Mutations in an antibody Fv modelled against a Microviridae nonstructural protein

The starting design is an antibody Fv whose loops lie along an extended, largely hydrophobic segment of its target, a nonstructural protein from unclassified Microviridae. All structures and changes in binding described here are computed, and none is measured. Numbering is sequential along each chain and follows no antibody scheme.

Target: MIYKIYSIFDAKVEAYLAPIFLRSHGEAIRSFEGAALDEKSQFHRNAEDYTLFHLGEFDDSTALFQMEMIPVPLAKAHEVLARQASAA

Starting design: VH: QVQLVQSGAEVKKPGSSVKVSCRASGGSFSDSVISWVRQAPGQGLEWMGGINPKYGIIHYAQKFQGRVTITADASTSTAYMELSSLRSEDTAVYYCARSEIIKKKGFPYTLISLDYWGQGTLVTVSS VL: AIRMTQSPSSVSASVGDRVTITCRASQSIYSYLAWYQQKPGKAPKLLIYSTSTLQSGVPSRFSGSGSGTDFTLTISSLQPEDFATYYCQQYLTNPWTFGPGTKVDIK

In silico complex, binder last:
């Protein structure tokens, strides 16, 4: 099975959060969007600072990684909030 | 001044391999992605793969997986692309091209797409 | 892979004309879009990256716009040296992919 590796970049700290392993970009984006819409989360309060990235893949049959040549941005928290505001 | 100089044209028989070199000068080799792009006569541009020489991370377009090998030698600022099991449809001009990775405040990078290109290497595959 | 399309496939135009070329991505590429100019027998030349940022040395008559999936290259007043083929390209995800090209010919 191929797992996909994601992280969130924190612009204030200039660092990536601990990575997580999910099965698809859709799952990662939905989880990140849910966190950004949660008024109790730091991704909501400081939305300008957070961007979701795809980092690479992990193959559980070989224990090998294939990383992106450069981390790939998938979603920005402030854009998620902007879309919700327009829809309301 | 950034310059990419490629090895000369080649004529090959079907089933053989070709290795094209790309020597970079006048710029940061390790703070870039080096890509290989081909163009068949009268056709558009096709990305084959690339390498981030700093971390040694290599990606291939799925179409070429298993036939293409991309490497880099940081000590000579040279990238290589080898294409095996050549067929007549592999007749093309093969380009190397650089994408500069620039540091940016508040974001991990700015990537300038393929900002410098080699002169191209014509590979002709005929029996 | 993200498929890129371009419209029109070719256009005949006169010097001084405004030329508009469109590019569409099969899914959002945010602003990770570049435009290239290619003349016969030459390597492509980068015109625009990040959707709208002019590469150094590119004349200001070239401009880019768009976001997400829909992008436009505009030449505000076509010059004799602008007769070429133009390609869009996404560089968000591997494999990086090009549009099929738009040929701009003299009328």
């Amino acid at each position: 099975m191929i797992y996909k590796i994601y992280s969130i970049f924190d612009a204030k700290v200039e660092a990536y959060l601990a990575p997580i392993f999910l099965r698809s970009h859709g799952e990662a984006i939905r989880s990140f969007e849910g966190a950004a819409l949660d008024e109790k989360s730091q991704f909501h309060r400081n939305a300008e600072d957070y961007t979701l990235f795809h980092l690479g893949e992990f193959d559980d049959s070989t224990a090998l990684f294939q990383m992106e040549m450069i981390p790939v941005p998938l979603a920005k928290a402030h854009e998620v909030l902007a879309r919700q505001a327009s829809a309301a | 001044q950034v310059q990419l100089v490629q090895s000369g044209a080649e004529v090959k028989k079907p089933g053989s391999s070709v290795k094209v070199s790309c020597r970079a000068s006048g710029g940061s080799f390790s703070d870039s992605v080096i890509s290989w792009v081909r163009q068949a006569p009268g056709q558009g541009l096709e990305w084959m793969g690339g390498i981030n020489p700093k971390y040694g991370i290599i990606h291939y377009a799925q179409k070429f997986q298993g036939r293409v090998t991309i490497t880099a030698d940081a000590s000579t600022s040279t990238a290589y692309m080898e294409l095996s099991s050549l067929r007549s449809e592999d007749t093309a001009v093969y380009y190397c091209a650089r994408s500069e990775i620039i540091k940016k405040k508040g974001f991990p990078y700015t990537l300038i797409s393929l900002d410098y290109w080699g002169q191209g290497t014509l590979v002709t595959v005929s029996s | 892979a993200i498929r890129m399309t371009q419209s029109p496939s070719s256009v005949s135009a006169s010097v001084g004309d405004r030329v508009t070329i469109t590019c569409r991505a099969s899914q959002s590429i945010y602003s990770y879009l570049a435009w290239y100019q290619q003349k016969p027998g030459k390597a492509p030349k980068l015109l625009i990256y990040s959707t709208s940022t002019l590469q150094s040395g590119v004349p200001s008559r070239f401009s880019g716009s768009g976001s997400g999936t829909d992008f436009t290259l505009t030449i505000s007043s076509l010059q004799p040296e602008d007769f070429a083929t133009y390609y869009c390209q996404q560089y968000l995800t591997n494999p990086w992919t090009f549009g099929p090209g738009t040929k701009v010919d003299i009328k």

Heavy Val33, Trp47, Ile57 and His59 surround target Met69, whose backbone hydrogen-bonds to heavy Asn52. Heavy His59 and the backbone of heavy Ile58 both bond to target Gln66. In CDR-H3, heavy Ile101, Tyr109 and Leu111 cover target Ile70, while heavy Phe107 and Pro108 reach a patch around target Phe53. Light Tyr30, Tyr32 and Leu92 follow the target from Val72 to Ala75. Each mutant is built on and compared with the best design so far, the incumbent.

Mutant 1 combines heavy G106W, P108M and L111W with light L92V, and scores far below the starting design. No reliable pose emerges. Heavy Pro108 originally rests against target Phe9, Tyr16 and Phe53, with heavy Gly106 just brushing the surface nearby. Glycine and proline often set the shape of a loop, so replacing both may distort CDR-H3.

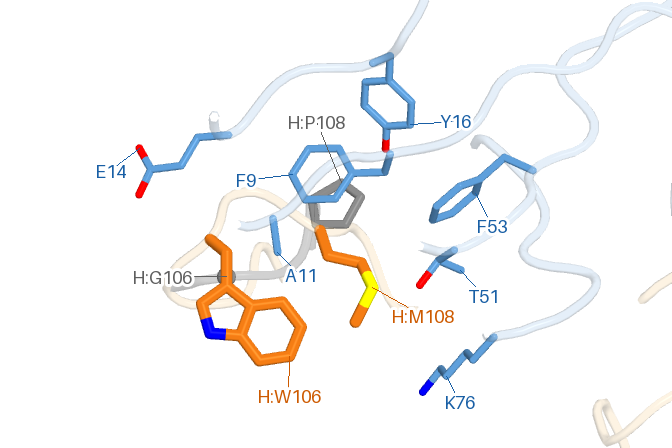
Heavy P108M and G106W near target Phe9, Tyr16 and Phe53, with old side chains in gray, new ones in orange and target residues in blue. Only one of the repeated predictions is pictured each time, with dashes for its possible hydrogen bonds; the text goes by what most predictions agree on, which may be fewer bonds.

Mutant 2, heavy F107K with light Y30F, is predicted to be harmless but no better, and is not kept. The lysine gives up the ring's packing against target Thr51, Phe53 and Lys76 and only grazes target Phe9. Light Phe30, lacking a hydroxyl, loses the hydrogen bonds to the target backbone at Leu74 and Ala75 and lies against target Ile29 and Leu74. Light Tyr32 gains contact with target Val72 and a bond to the backbone of target Pro73, which may offset the losses.

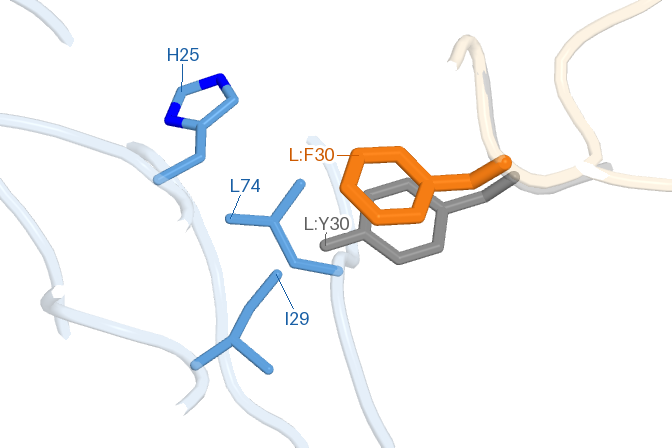
Light Y30F near target His25, Ile29 and Leu74, with the old binder laid onto the new pose.

Mutant 3 carries heavy G50D, I57Y and P108I with light Y32V, a set predicted to be very damaging. It cannot be placed on the target with confidence. In the incumbent, heavy Gly50 and Ile57 border target Met69, and an aspartate beside that nonpolar side chain could be costly to bury. Removing heavy Pro108, or the light Tyr32 ring that rests on target Pro73, could matter as much.

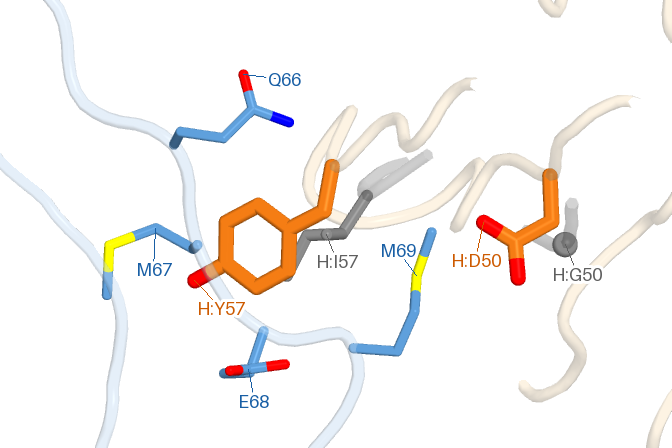
Heavy I57Y and G50D beside target Gln66 to Met69.

In mutant 4, heavy V33L and F107L are predicted to be tolerated without gain, so the incumbent stays. Heavy Leu33 meets target Met69 as the valine does. Heavy Leu107 keeps target Thr51 and Lys76 but loses target Phe53, and light Tyr32 makes the same gains as in mutant 2. Together the two mutants suggest that heavy position 107 need not be aromatic.

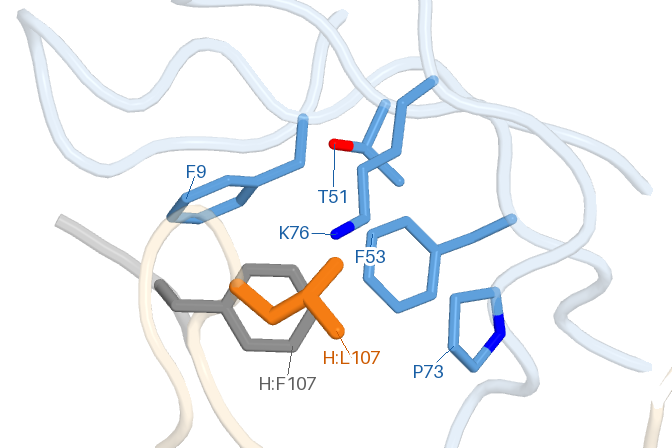
Heavy F107L with target Thr51, Phe53 and Lys76.

Mutant 5 pairs heavy G50L with light Y30P and is expected to reduce affinity sharply. Its binding mode is unresolved. Leucine may not fit where the glycine approaches target Met69. Proline, meanwhile, removes the tyrosine that engages target Leu74 and Ala75 and may bend CDR-L1.

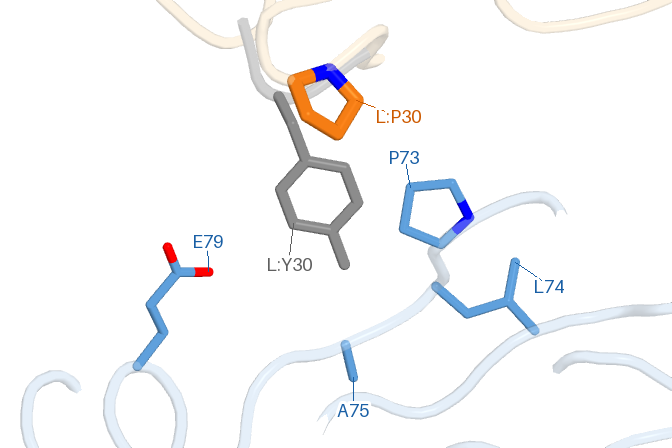
Light Y30P with target Pro73, Leu74 and Ala75.

With heavy I51Y, N52D and Y109I and light Y30E, mutant 6 scores far below the incumbent and yields no dependable complex. Three of the replaced residues hydrogen-bond to the target backbone: heavy Asn52 at Met69, heavy Tyr109 at Pro71, and light Tyr30 at Leu74 and Ala75. Aspartate, isoleucine and glutamate side chains cannot normally donate a hydrogen bond to a carbonyl, which may contribute.

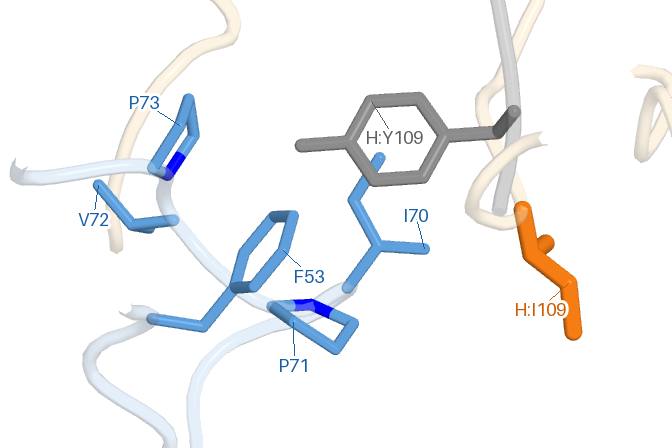
Heavy Y109I with target Phe53, Ile70 and Pro71.

Mutant 7 introduces heavy N52I, I58H and G106F with light N94W, and the combination is predicted to be very harmful. The modelled placement is too uncertain to show new contacts. Isoleucine lacks the amide of heavy Asn52, which bonds to the backbone of target Met69. Large rings also replace heavy Gly106 and light Asn94, which only skim the target, and there may be no room for them.

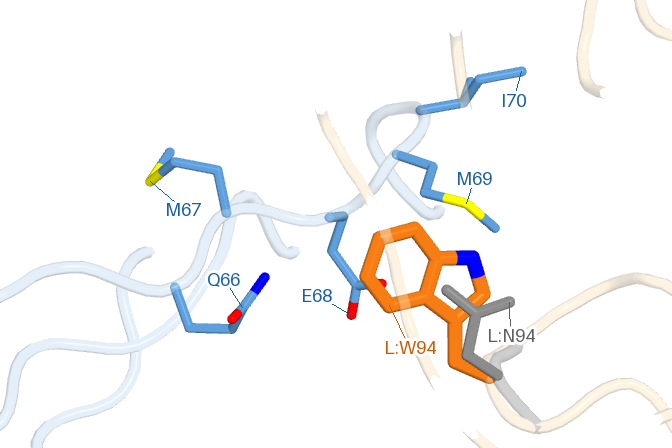
Light N94W near target Glu68 and Met69, with the mutant laid onto the earlier design's pose.

Heavy I57L, H59F, F107Y and P108M, together in mutant 8, are expected to reduce affinity greatly. No convincing pose is found. In the incumbent, heavy His59 bonds to target Gln66 and the backbone of target Met67 while lying against target Glu68 and Met69. Phenylalanine keeps a ring but has no nitrogens for those bonds, a plausible cost that cannot be separated from the loss of heavy Pro108.

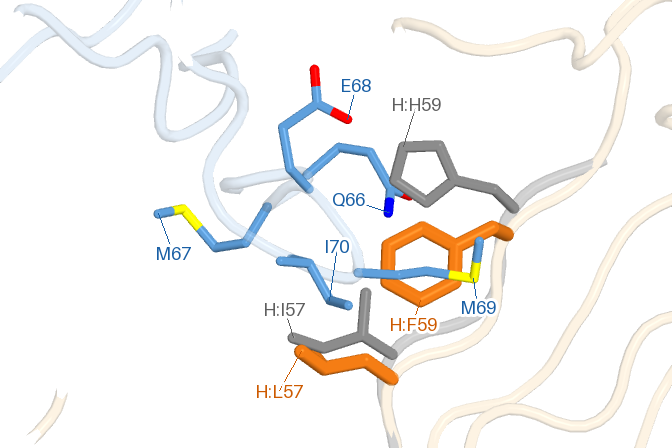
Heavy H59F and I57L near target Gln66 to Ile70, with the mutant laid onto the earlier design's pose.

Mutant 9 has heavy N52F, I58S and G106F with light L92Y, and scores far below the incumbent. It has no trustworthy pose, so the fit of light Tyr92 against target Val72 and Pro73 cannot be judged. Like mutant 7, it loses the heavy Asn52 amide and puts a ring at heavy position 106, and either could be responsible.

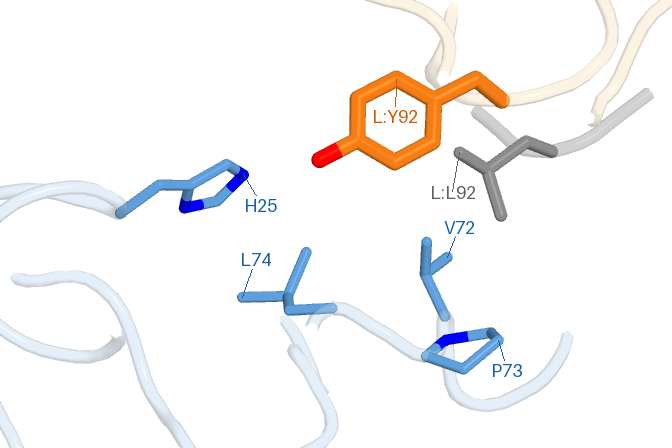
Light L92Y with target His25, Val72, Pro73 and Leu74.

Mutant 10 has heavy D31N and I58T with light T51A and L92Y, and is expected to enhance affinity. It becomes the incumbent, carrying all four mutations forward. Light Tyr92 still lies against target Val72 and adds a hydrogen bond to the backbone of target Pro73, although light Tyr30 loses its packing against target Leu74. Heavy Thr58 keeps the bond to target Gln66, which is made through the binder's main chain. Heavy position 31 and light position 51 make no persistent target contact before or after. The tyrosine is thus the likeliest source of the gain, though it is not tested alone.

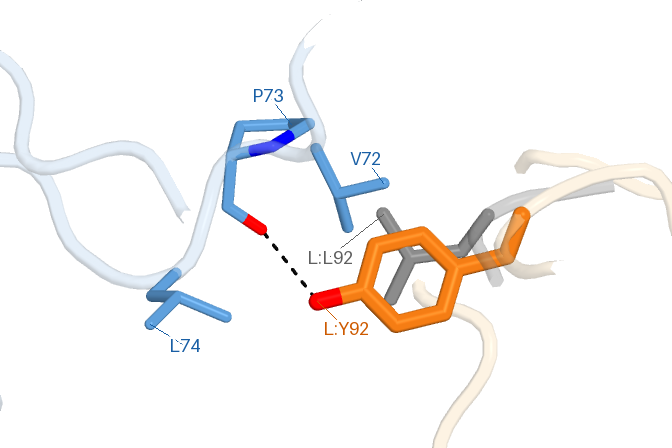
Light L92Y with target Val72, Pro73 and Leu74.

Adding heavy L111F and light T93G in mutant 11 is predicted to be harmful. Heavy Phe111 contacts target Ile70 as the leucine does, and light Gly93 gives up only a faint contact with target Glu68. The larger changes are nearby: heavy Val33 loses the contact with target Ile70 that it has in the incumbent, and light Tyr92 loses its bond to target Pro73. The bigger ring may shift the packing, or the flexible glycine may loosen the adjacent tyrosine.

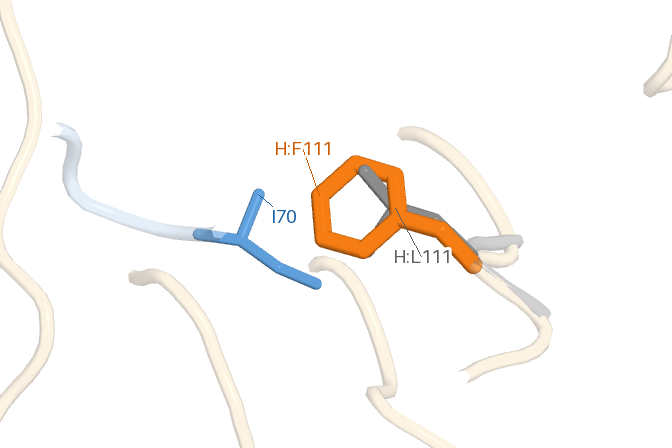
Heavy L111F with target Ile70.

Mutant 12, heavy G106W with light Y92I, scores far below the incumbent. Light Ile92 cannot make the hydrogen bond to target Pro73 and scarcely reaches target Val72 and Leu74. Heavy Trp106, for all its bulk, only brushes target Ala11, as the glycine does. Heavy Val33, Trp47 and Phe107 also lose their packing against target Ile70, Met69 and Pro73, respectively. The result fits a role for light Tyr92, but the tryptophan may share the blame.

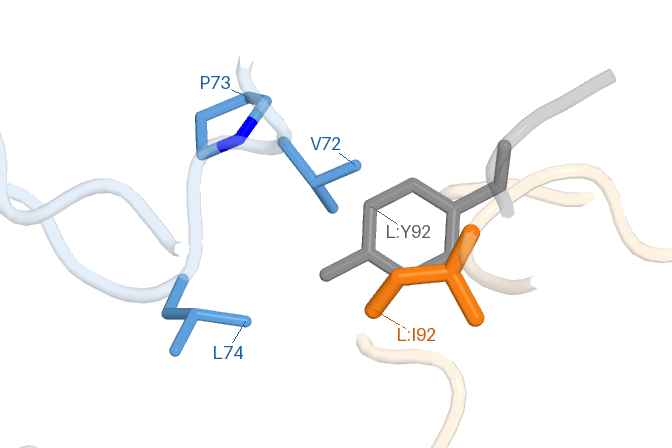
Light Y92I with target Val72, Pro73 and Leu74.

Mutant 13, light Y30F with N94P, is predicted to be advantageous, and both mutations pass into the new incumbent. Light Phe30 loses the bond to the backbone of target Leu74, and light Pro94 loses the bond that the asparagine makes to target Glu68 in mutant 10. Both now touch the target only lightly, so the contacts do not explain the gain. Proline may stiffen CDR-L3 in a useful shape, but that is conjecture.

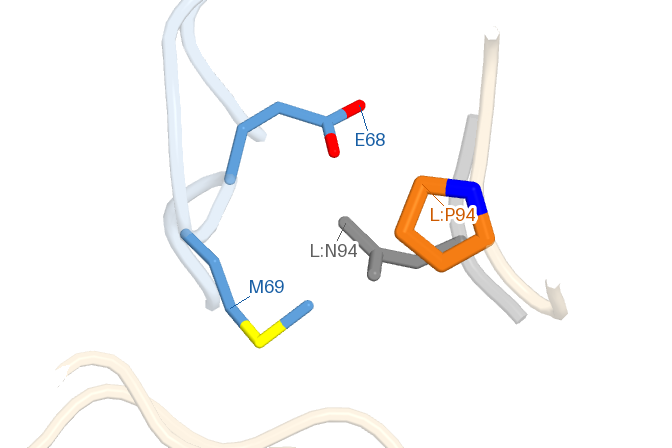
Light N94P with target Glu68 and Met69.

In mutant 14, heavy I51Y, T58I, H59L and P108W are predicted to be severely damaging, and no clear binding mode remains. Leucine cannot reproduce the bond from heavy His59 to the backbone of target Met67. Tryptophan may be too large for the proline's place against target Phe9, Tyr16 and Phe53. Heavy T58I merely restores the starting residue and is a less likely cause.

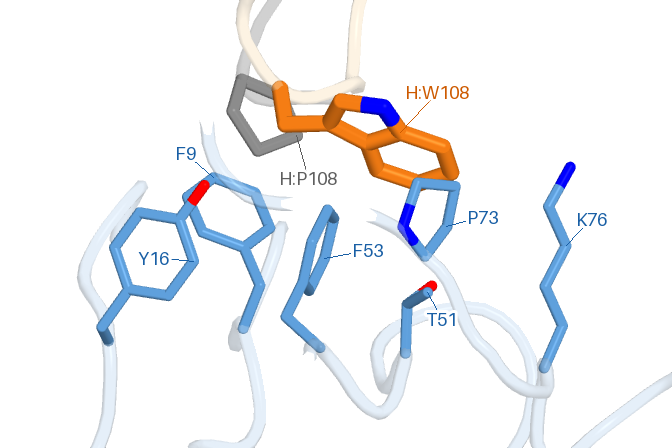
Heavy P108W with target Phe9, Tyr16 and Phe53.

Mutant 15 combines heavy T58Y, H59V, P108Y and L111W, and is expected to reduce affinity steeply. Its position on the target is uncertain. It too removes heavy His59 and Pro108, and it enlarges a side chain that covers target Ile70. Extra aromatic surface apparently does not compensate for disturbing these sites.

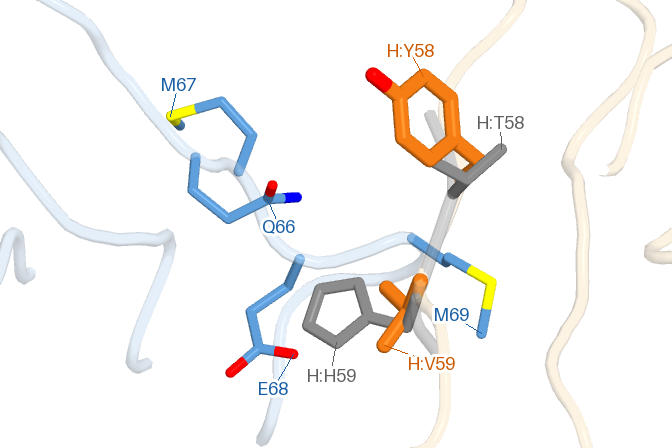
Heavy H59V and T58Y near target Gln66 to Met69, with the mutant laid onto the earlier design's pose.

Mutant 16 carries heavy S32T, F107K and Y109K with light Y92Q, and scores below the incumbent. Heavy Lys107 loses the packing against target Thr51, Phe53 and Pro73, and heavy Lys109 keeps target Ile70 but neither covers nor bonds to target Pro71. Light Gln92 retains the bond to target Pro73 without the ring's packing there and at Val72. Heavy position 32 stays out of steady contact. Target Glu14 gains a salt bridge with heavy Lys103 and a bond to the heavy Gly106 backbone, but these seem not to repay the lost nonpolar contact.

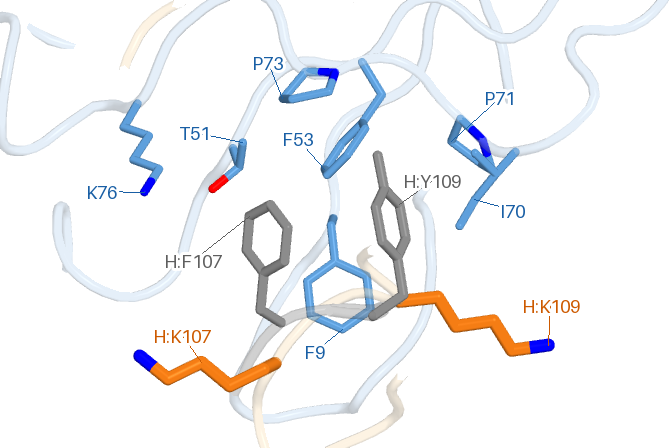
Heavy Y109K and F107K with target Thr51, Phe53, Ile70 and Pro71.

The best design overall is mutant 13, which carries heavy D31N and I58T and light Y30F, T51A, L92Y and N94P. It scores far above the starting design, and its interface is predicted with moderate confidence.

Final design: VH: QVQLVQSGAEVKKPGSSVKVSCRASGGSFSNSVISWVRQAPGQGLEWMGGINPKYGITHYAQKFQGRVTITADASTSTAYMELSSLRSEDTAVYYCARSEIIKKKGFPYTLISLDYWGQGTLVTVSS VL: AIRMTQSPSSVSASVGDRVTITCRASQSIFSYLAWYQQKPGKAPKLLIYSASTLQSGVPSRFSGSGSGTDFTLTISSLQPEDFATYYCQQYYTPPWTFGPGTKVDIK

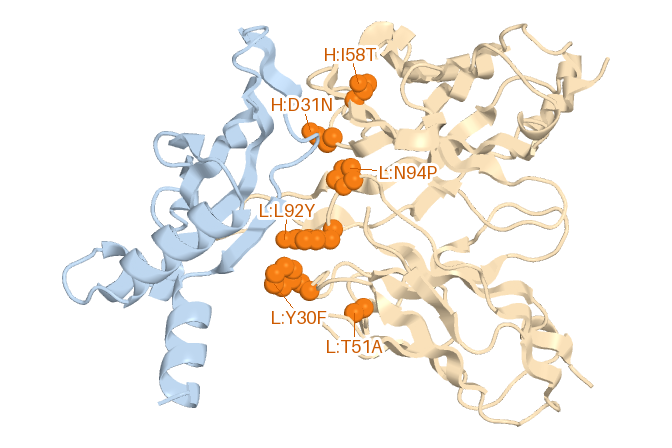
The whole final complex, with the target in pale blue, the binder in pale orange and side chains that differ from the start as orange spheres.

The predictions favor a binder that covers the target's nonpolar side chains from Met67 to Pro73 while hydrogen-bonding to the backbone there. Since every mutant has several mutations, the preferences at single positions are inferences. Aliphatic residues at heavy 33, 57, 101 and 111 suit target Met69 and Ile70, with polar heavy Asn52 and His59 supplying bonds to the backbone. Tyrosines at heavy 109 and light 92 do both jobs, around target Pro71 and Pro73, and heavy Pro108 suits the aromatic patch of target Phe9, Tyr16 and Phe53. There is more freedom at heavy 107, which accepts leucine or lysine, while light 30 accepts phenylalanine and light 94 proline. The predictions argue against replacing heavy Asn52, His59, Pro108 or Tyr109, enlarging heavy Gly50 or Gly106, putting an aromatic ring at heavy 111, or giving up light Tyr92.